# Antibody Fv substitutions against a Pseudovibrio Hpt domain-containing protein

The target was an Hpt domain-containing protein from Pseudovibrio.

Target sequence: MVELHGNTRAICRDHFSSVTFDDPELQEEILELFNQQVEDFDSTLSDVVTSEVLRGVLHRFKGSARGVGAFALGDALEAGEAQAAVGAVPAMEPIRNQIGLVKLDLQQLKAASTFLAKIAPL

Starting design: VH: QVQLVQSGAEVKKPGASVKVSCKASGYRVRLVIINWVRQAPGQGLEWMGWIIMYNGRTDYAQKVQGRVTMTADTSTSTAYMDLRSLRSDDTAVYYCARADYFDSPRELDVWGQGTTVTVSS VL: DIVMTQTPLSLSVTPGQPASISCKSSQSVVDEFGGDKLYWYLQKPGQPPQLLIYEASFRDSGVPDRFSGSGSGTDFTLKISRVEAEDVGIYYCMQALQTPYTFGQGTKVEIK

Predicted complex (target, then binder):
Amino acid sequence: MVELHGNTRAICRDHFSSVTFDDPELQEEILELFNQQVEDFDSTLSDVVTSEVLRGVLHRFKGSARGVGAFALGDALEAGEAQAAVGAVPAMEPIRNQIGLVKLDLQQLKAASTFLAKIAPL
Amino acid sequence: QVQLVQSGAEVKKPGASVKVSCKASGYRVRLVIINWVRQAPGQGLEWMGWIIMYNGRTDYAQKVQGRVTMTADTSTSTAYMDLRSLRSDDTAVYYCARADYFDSPRELDVWGQGTTVTVSS
Amino acid sequence: DIVMTQTPLSLSVTPGQPASISCKSSQSVVDEFGGDKLYWYLQKPGQPPQLLIYEASFRDSGVPDRFSGSGSGTDFTLKISRVEAEDVGIYYCMQALQTPYTFGQGTKVEIK
């Protein structure tokens, strides 16, 4: 119920608008790149064999998440990174929950971008 | 795989200008930042500035402020560094190196091969 | 400007022995998220620099595990657990907390 009203999106719209300068072409490019990282997360993890490699993967994804305004995902990744840094196995459920919310929000952002392109001024 | 390919060596006289190009291939992110770093013979690395490919915004090191102009052509994925009023102490190898704003933990992860600029009478 | 100071400036190492390089910054290079904006590069003879370590302690892809970075704030160390012939070159630290980005003077590593 609460999260259905737009202001509690997985990706902060104000931040995303600011870092992309409200440029639709730049927004589409960044969303495509970030969506690739989001879709590839489980595959990326399947190649990880050490806690050091895992720490690096989580750290880089955290940077990307915060860069686009996915701050809750960023916080979950930071917690996982901290666990990997001390050799513990990170709890992946909080990270995967945020990935799920981000995937849904990316669909909303892509749908809005496509609609705007179709109605561009003559 | 990302590559940065720079223009060829230049020999210039004091007071002239040089324009070095840096063509990027293998990536599509407009938030890529091209940094320019130079290295005088037998010396260390000196950062000169960067340019954001998307919007052409720049930041220059104070030592070259007023003599350098960095530009970008997004249609060809090429950055340019134009250094004017050349002096003999501008003799160096000039490198371009990228930063990817979206992959912000890493910096200057890909470097061009360098462009030797020699300034002599 | 943040001044980066490396020690030693030159290092001659017997093959298979460890090497350690210090990098000190004139002020903290920690960003608002607690990340150390400190980077290590190797410039092999005749080549451009290459990234070894990012954000003080993260090894870049393809870098051998004999390289490790440590430290925080203002004091950083690069260690090579066993120096090999291919490790010869000049090592630089760099800060990227703020412009101008600044490098240490470089540490030349040679095999003796």

All structures and outcomes here came from computational prediction, and none was measured.

## Step 1: heavy-chain p.Pro105Ser

Heavy-chain Pro105 (numbering runs sequentially along each chain) sat in CDR-H3 and rested against target His59. The predicted effect of p.Pro105Ser on binding was neutral, so the starting design remained the current lead.

Serine only grazed His59, while heavy-chain Arg28 gained contacts with target Glu29 and Leu33. Either the proline contact was worth little or those gains offset its loss.

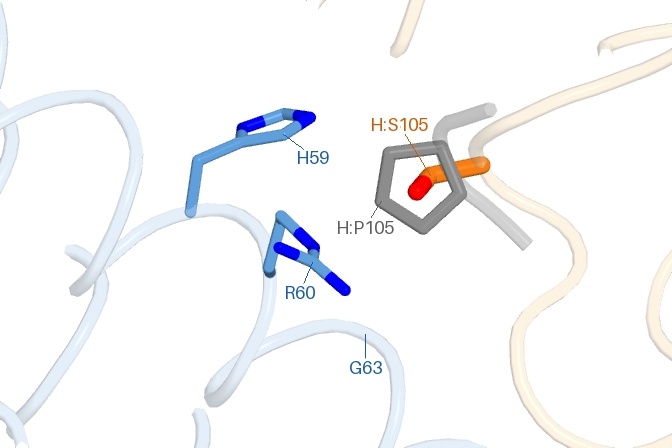
Heavy-chain p.Pro105Ser, with the old side chain in gray, the new one in orange and target His59, Arg60 and Gly63 in blue. Dashes in these pictures mark polar contacts in a single prediction; some don't hold up in repeat predictions, and the text doesn't count them.

## Step 2: light-chain p.Phe58Asn

Light-chain Phe58, in CDR-L2, lay across Arg55, Gly56 and His59 of a target helix. In brief, the prediction for p.Phe58Asn was far worse, and the substitution was dropped.

The complex could not be modelled reliably, leaving no new contacts to read. Glycine leaves an open patch on a helix that a flat ring can cover, and the small, polar asparagine probably could not do that job.

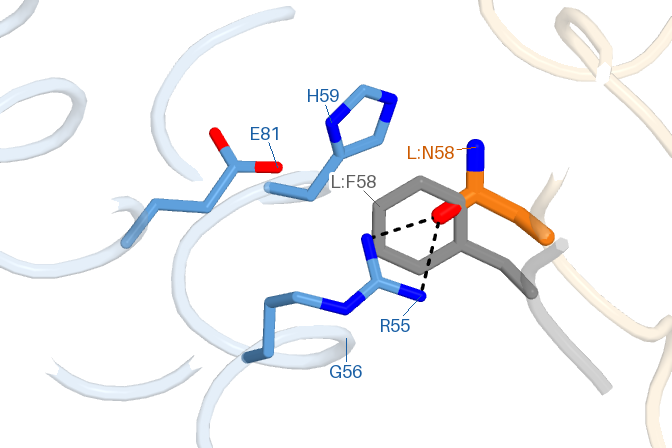
Light-chain p.Phe58Asn with target Arg55, Gly56, His59 and Glu81.

## Step 3: heavy-chain p.Tyr101Gln

Heavy-chain Tyr101, in CDR-H3, only brushed target Val19. Under p.Tyr101Gln, the modelled interaction was essentially unaffected, and tyrosine was kept.

Glutamine made no consistent contact with the target. The ring apparently contributed little in this design.

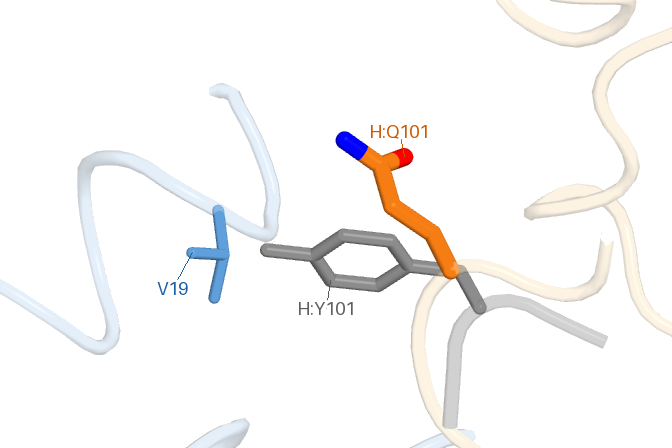
Heavy-chain p.Tyr101Gln with target Val19.

## Step 4: heavy-chain p.Arg30Gly

Heavy-chain Arg30, in CDR-H1, formed a salt bridge with target Glu29. When placed in the current lead, p.Arg30Gly left predicted binding about where it was and was not adopted.

The glycine backbone hydrogen-bonded to Glu29, and heavy-chain Tyr101 gained a hydrogen bond to the backbone of target Gly67. These may have compensated, although surface salt bridges often add little because water competes for both charges.

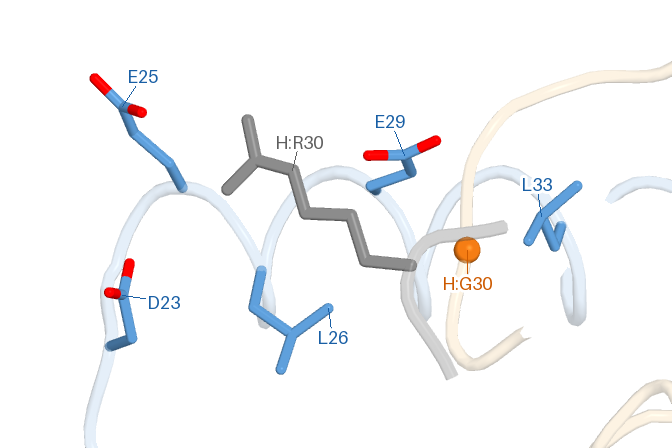
Heavy-chain p.Arg30Gly with target Asp23, Glu25, Leu26, Glu29 and Leu33.

## Step 5: heavy-chain p.Arg28Asn

Heavy-chain Arg28, also in CDR-H1, had no lasting contact with the target. After p.Arg28Asn, the binder was predicted to hold on about as tightly as the current lead, which stayed in place.

Asparagine found no partner either, so the interface seemingly had nothing to lose or gain from the exchange.

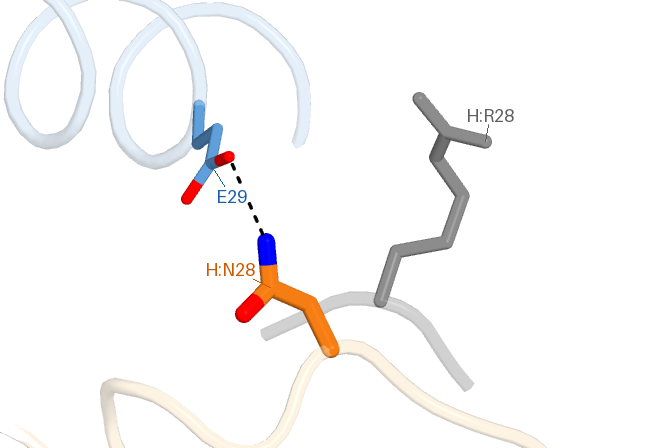
Heavy-chain p.Arg28Asn with target Glu29.

## Step 6: light-chain p.Ser57Gly

Light-chain Ser57, in CDR-L2, hydrogen-bonded to target Arg55. The computed effect of p.Ser57Gly on binding was neutral, and serine was retained.

Glycine gave up that bond and formed nothing in its place. The bond was evidently dispensable, perhaps because water could satisfy the arginine equally well.

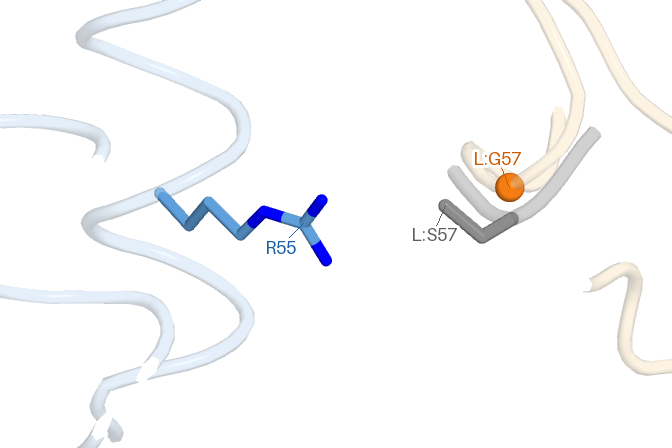
Light-chain p.Ser57Gly with target Arg55.

## Step 7: light-chain p.Phe58Ser

This substitution put serine in place of the light-chain Phe58 ring that covered target Arg55, Gly56 and His59. The computed verdict on p.Phe58Ser was much worse, and phenylalanine stayed.

As with asparagine, no trustworthy bound arrangement emerged. Two small polar residues had now fared alike, suggesting that the interface depended on a broad packing surface here.

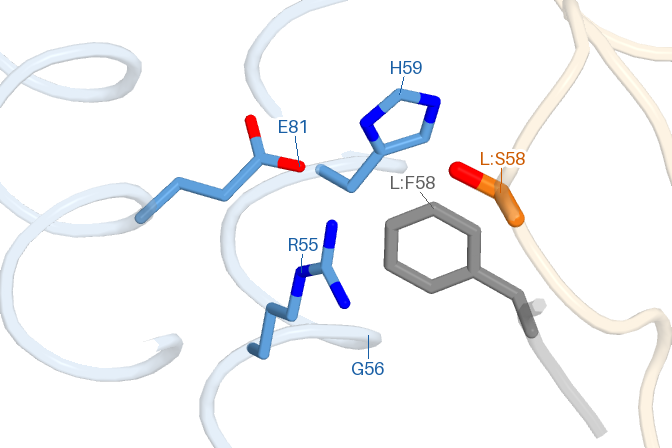
Light-chain p.Phe58Ser with target Arg55, Gly56, His59 and Glu81.

## Step 8: heavy-chain p.Pro105Gly

Heavy-chain Pro105, which leaned on target His59, was exchanged for the far more flexible glycine. With p.Pro105Gly, the predicted interaction was largely unaffected, and the current lead stood.

Glycine kept no hold on the target, and light-chain Tyr54 stopped packing against target Arg60. Together with the serine result, this implied that neither proline's rigidity nor its contact was essential.

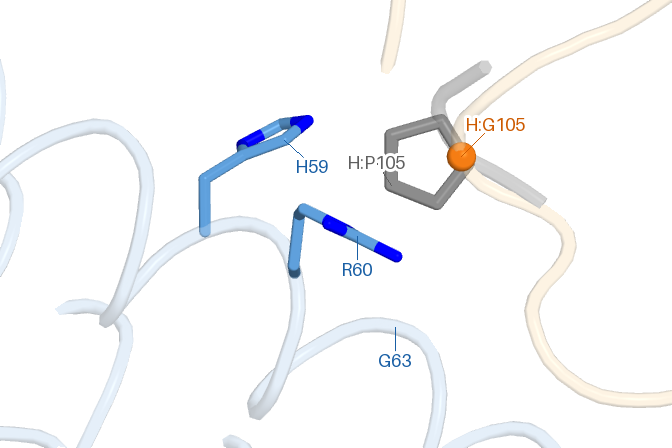
Heavy-chain p.Pro105Gly with target His59, Arg60 and Gly63.

## Step 9: heavy-chain p.Asp103Gln

Heavy-chain Asp103, in CDR-H3, made a salt bridge with target Arg60. Introduced into the current lead, p.Asp103Gln shifted predicted binding favorably and was carried forward.

Glutamine lay against Arg60 and hydrogen-bonded to its backbone and to target Ser64. Heavy-chain Glu107 took over the salt bridge, and heavy-chain Arg106 no longer held its positive charge close to Arg60, although heavy-chain Leu31 lost contact with target Ile30. The longer, neutral side chain probably helped by adding hydrogen bonds while allowing a better arrangement of the neighboring charges.

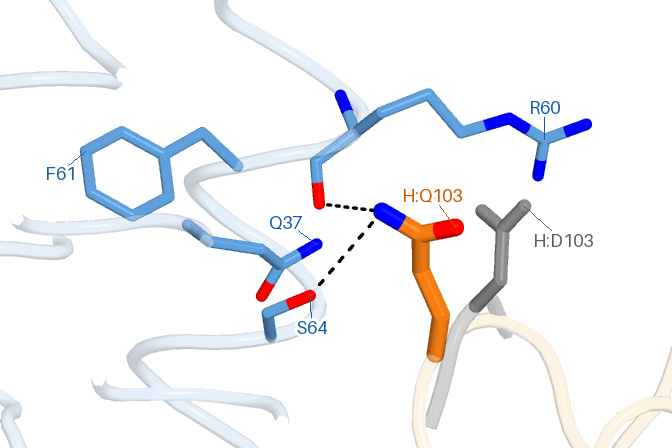
Heavy-chain p.Asp103Gln with target Gln37, Arg60, Phe61 and Ser64.

## Step 10: light-chain p.Tyr54Gln

Light-chain Tyr54, a framework residue, pressed against target Arg60. Following p.Tyr54Gln, the binder was expected to bind less tightly, so the substitution was set aside.

Glutamine merely skimmed target His59. The bridge from heavy-chain Glu107 to Arg60 disappeared, as did the hydrogen bond from light-chain Glu55 to His59. Light-chain Phe58 also lost contact with target Gly56 and gained one with target Glu81. The cost may have come from this wider disturbance.

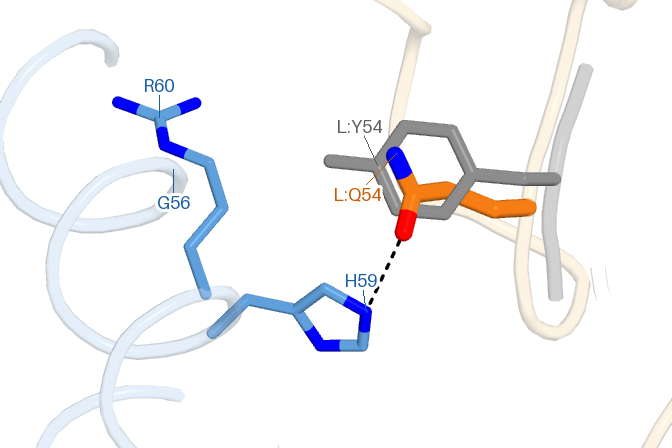
Light-chain p.Tyr54Gln with target Gly56, His59 and Arg60.

## Step 11: heavy-chain p.Phe102Ser

Heavy-chain Phe102, in CDR-H3, sat among target Ile30, Phe34, Ser64 and Val68. After p.Phe102Ser, the modelled binder held on far more loosely than the current lead, and the substitution was rejected.

Serine made only glancing contact with target Leu33 and Gln37. Heavy-chain Gln103 lost its hydrogen bond to Ser64, and heavy-chain Glu107 its bridge to target Arg60. New packing of heavy-chain Pro105 against target His59 and Arg60 did not make up the difference. The ring likely filled a mostly hydrophobic pocket and steadied the loop for its polar contacts.

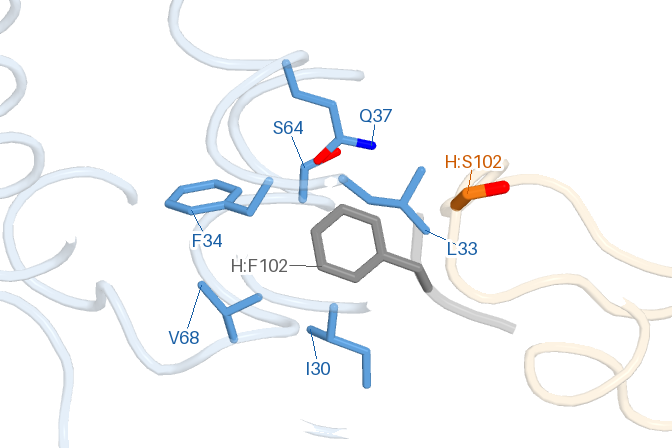
Heavy-chain p.Phe102Ser with target Ile30, Leu33, Phe34, Gln37, Ser64 and Val68.

## Step 12: light-chain p.Gly35Glu

Light-chain Gly35, in CDR-L1, had no regular partner on the target. The predicted effect of p.Gly35Glu on binding was favorable, and this variant became the current lead.

Glutamate formed salt bridges with target Lys62 and Arg66. It also came near the negatively charged target Glu78 and Glu81, but the attraction apparently outweighed that repulsion.

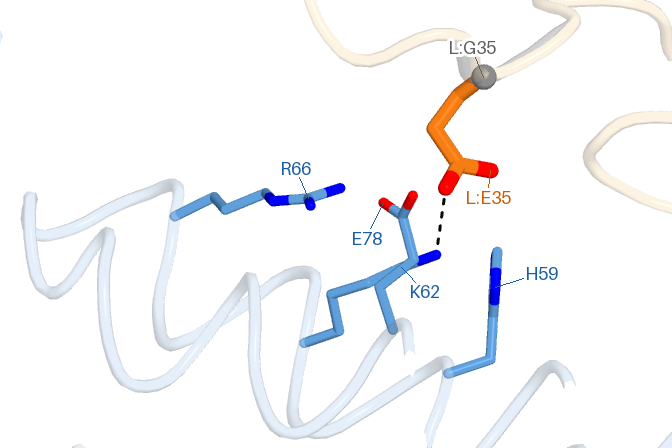
Light-chain p.Gly35Glu with target His59, Lys62, Arg66 and Glu78.

## Step 13: heavy-chain p.Gln103Asp

Heavy-chain Gln103 lay along target Arg60, hydrogen-bonding to its backbone and to target Ser64, and p.Gln103Asp restored the starting residue. In a word, predicted binding was worse, so glutamine stayed.

Aspartate reclaimed the salt bridge to Arg60 from heavy-chain Glu107, and heavy-chain Arg106 again approached that like charge. Heavy-chain Pro105 regained contact with target His59. This largely mirrored step 9, suggesting that glutamine's advantage held with or without light-chain Glu35.

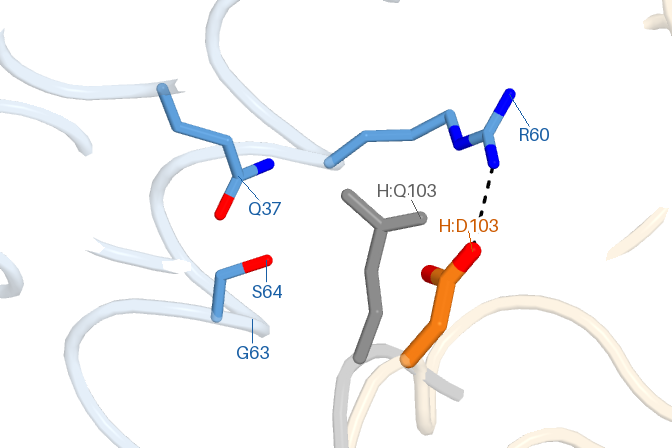
Heavy-chain p.Gln103Asp with target Gln37, Arg60, Gly63 and Ser64.

## Step 14: heavy-chain p.Ile52Phe

Heavy-chain Ile52, in CDR-H2, made only faint contact with target Phe21. Under p.Ile52Phe, the modelled interaction was favored, and the substitution joined the current lead.

The new ring settled against target Phe21 and Leu26. Heavy-chain Tyr54 gained a hydrogen bond to the Leu26 backbone and heavy-chain Phe102 reached target Leu33, while heavy-chain Tyr101 gave up its packing with Phe21. The larger side chain probably covered a hydrophobic patch that isoleucine had been too short to engage.

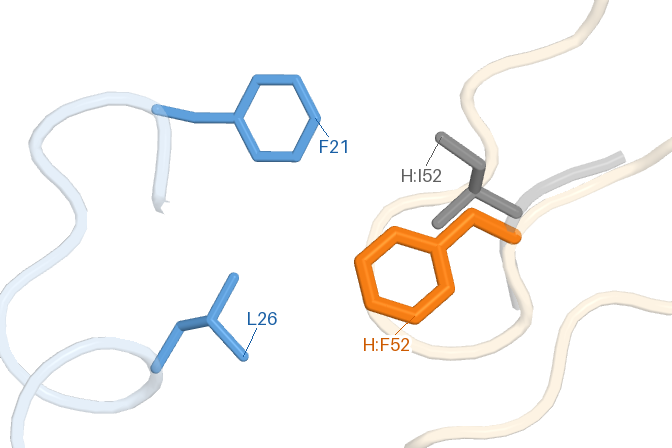
Heavy-chain p.Ile52Phe with target Phe21 and Leu26.

## Step 15: light-chain p.Tyr54Lys

In the current lead, light-chain Tyr54 both rested on target Arg60 and hydrogen-bonded to it. Following p.Tyr54Lys, the binder was expected to bind about as tightly as before, and tyrosine was kept.

Lysine made no persistent contact. Heavy-chain Glu107 lost its bridge to Arg60, while heavy-chain Gln103 gained a hydrogen bond to target Gln37. Step 10 had also removed the ring and that bridge, so those losses alone could not explain its penalty. The surviving contacts of light-chain Glu55 and Phe58, or the substitutions adopted since, may have made the difference.

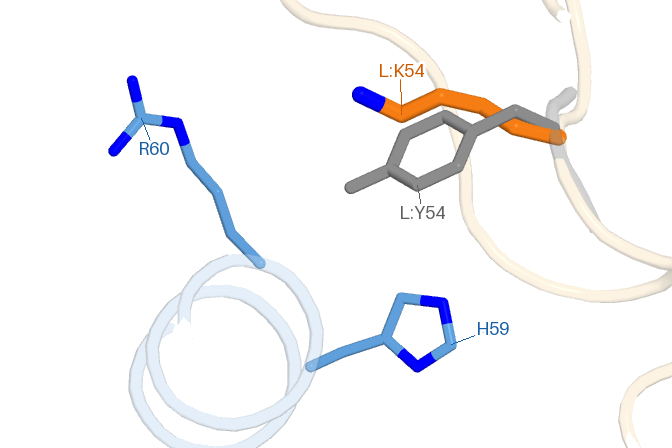
Light-chain p.Tyr54Lys with target His59 and Arg60.

## The resulting design

The best design overall carried heavy-chain p.Ile52Phe and p.Asp103Gln with light-chain p.Gly35Glu. Its predicted binding was far better than that of the starting design, and its interface was modelled with confidence.

Final sequence: VH: QVQLVQSGAEVKKPGASVKVSCKASGYRVRLVIINWVRQAPGQGLEWMGWIFMYNGRTDYAQKVQGRVTMTADTSTSTAYMDLRSLRSDDTAVYYCARADYFQSPRELDVWGQGTTVTVSS VL: DIVMTQTPLSLSVTPGQPASISCKSSQSVVDEFGEDKLYWYLQKPGQPPQLLIYEASFRDSGVPDRFSGSGSGTDFTLKISRVEAEDVGIYYCMQALQTPYTFGQGTKVEIK

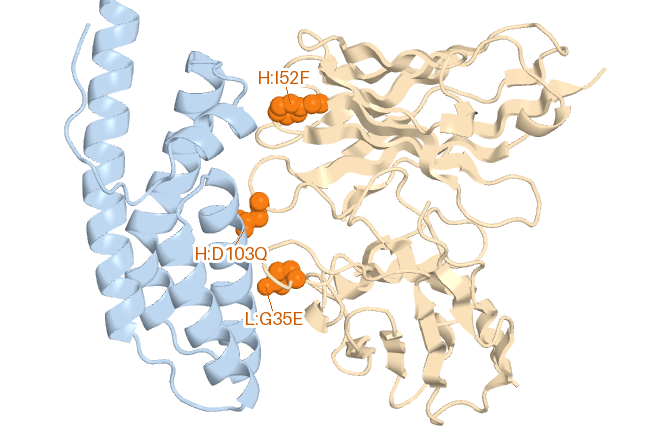
The whole final complex, with the target in pale blue, the binder in pale orange and side chains that differ from the start as orange spheres.

## What the predictions favored against this target

Two aromatic residues appeared to carry the interface: heavy-chain Phe102 in the pocket around target Ile30 and Phe34, and light-chain Phe58 over the helix at target Gly56. Small polar replacements at these positions were the clearest thing to avoid, though other large side chains went untested.

Around them, the predictions favored an aromatic ring at heavy-chain position 52 to meet target Phe21 and Leu26, and an acidic residue at light-chain position 35 to reach target Lys62 and Arg66. At heavy-chain position 103, they preferred a neutral, hydrogen-bonding glutamine to aspartate, even beside the positive target Arg60. At light-chain position 54, glutamine was disfavored and lysine tolerated, in different backgrounds, and neither improved on tyrosine.

Heavy-chain positions 28, 30, 101 and 105 and light-chain position 57 accepted the single substitutions tried, without benefit. Overall, the predictions favored a binder that kept both aromatic anchors, covered the hydrophobic patch at target Phe21, and placed each charge to suit all its neighbors, including the binder's own.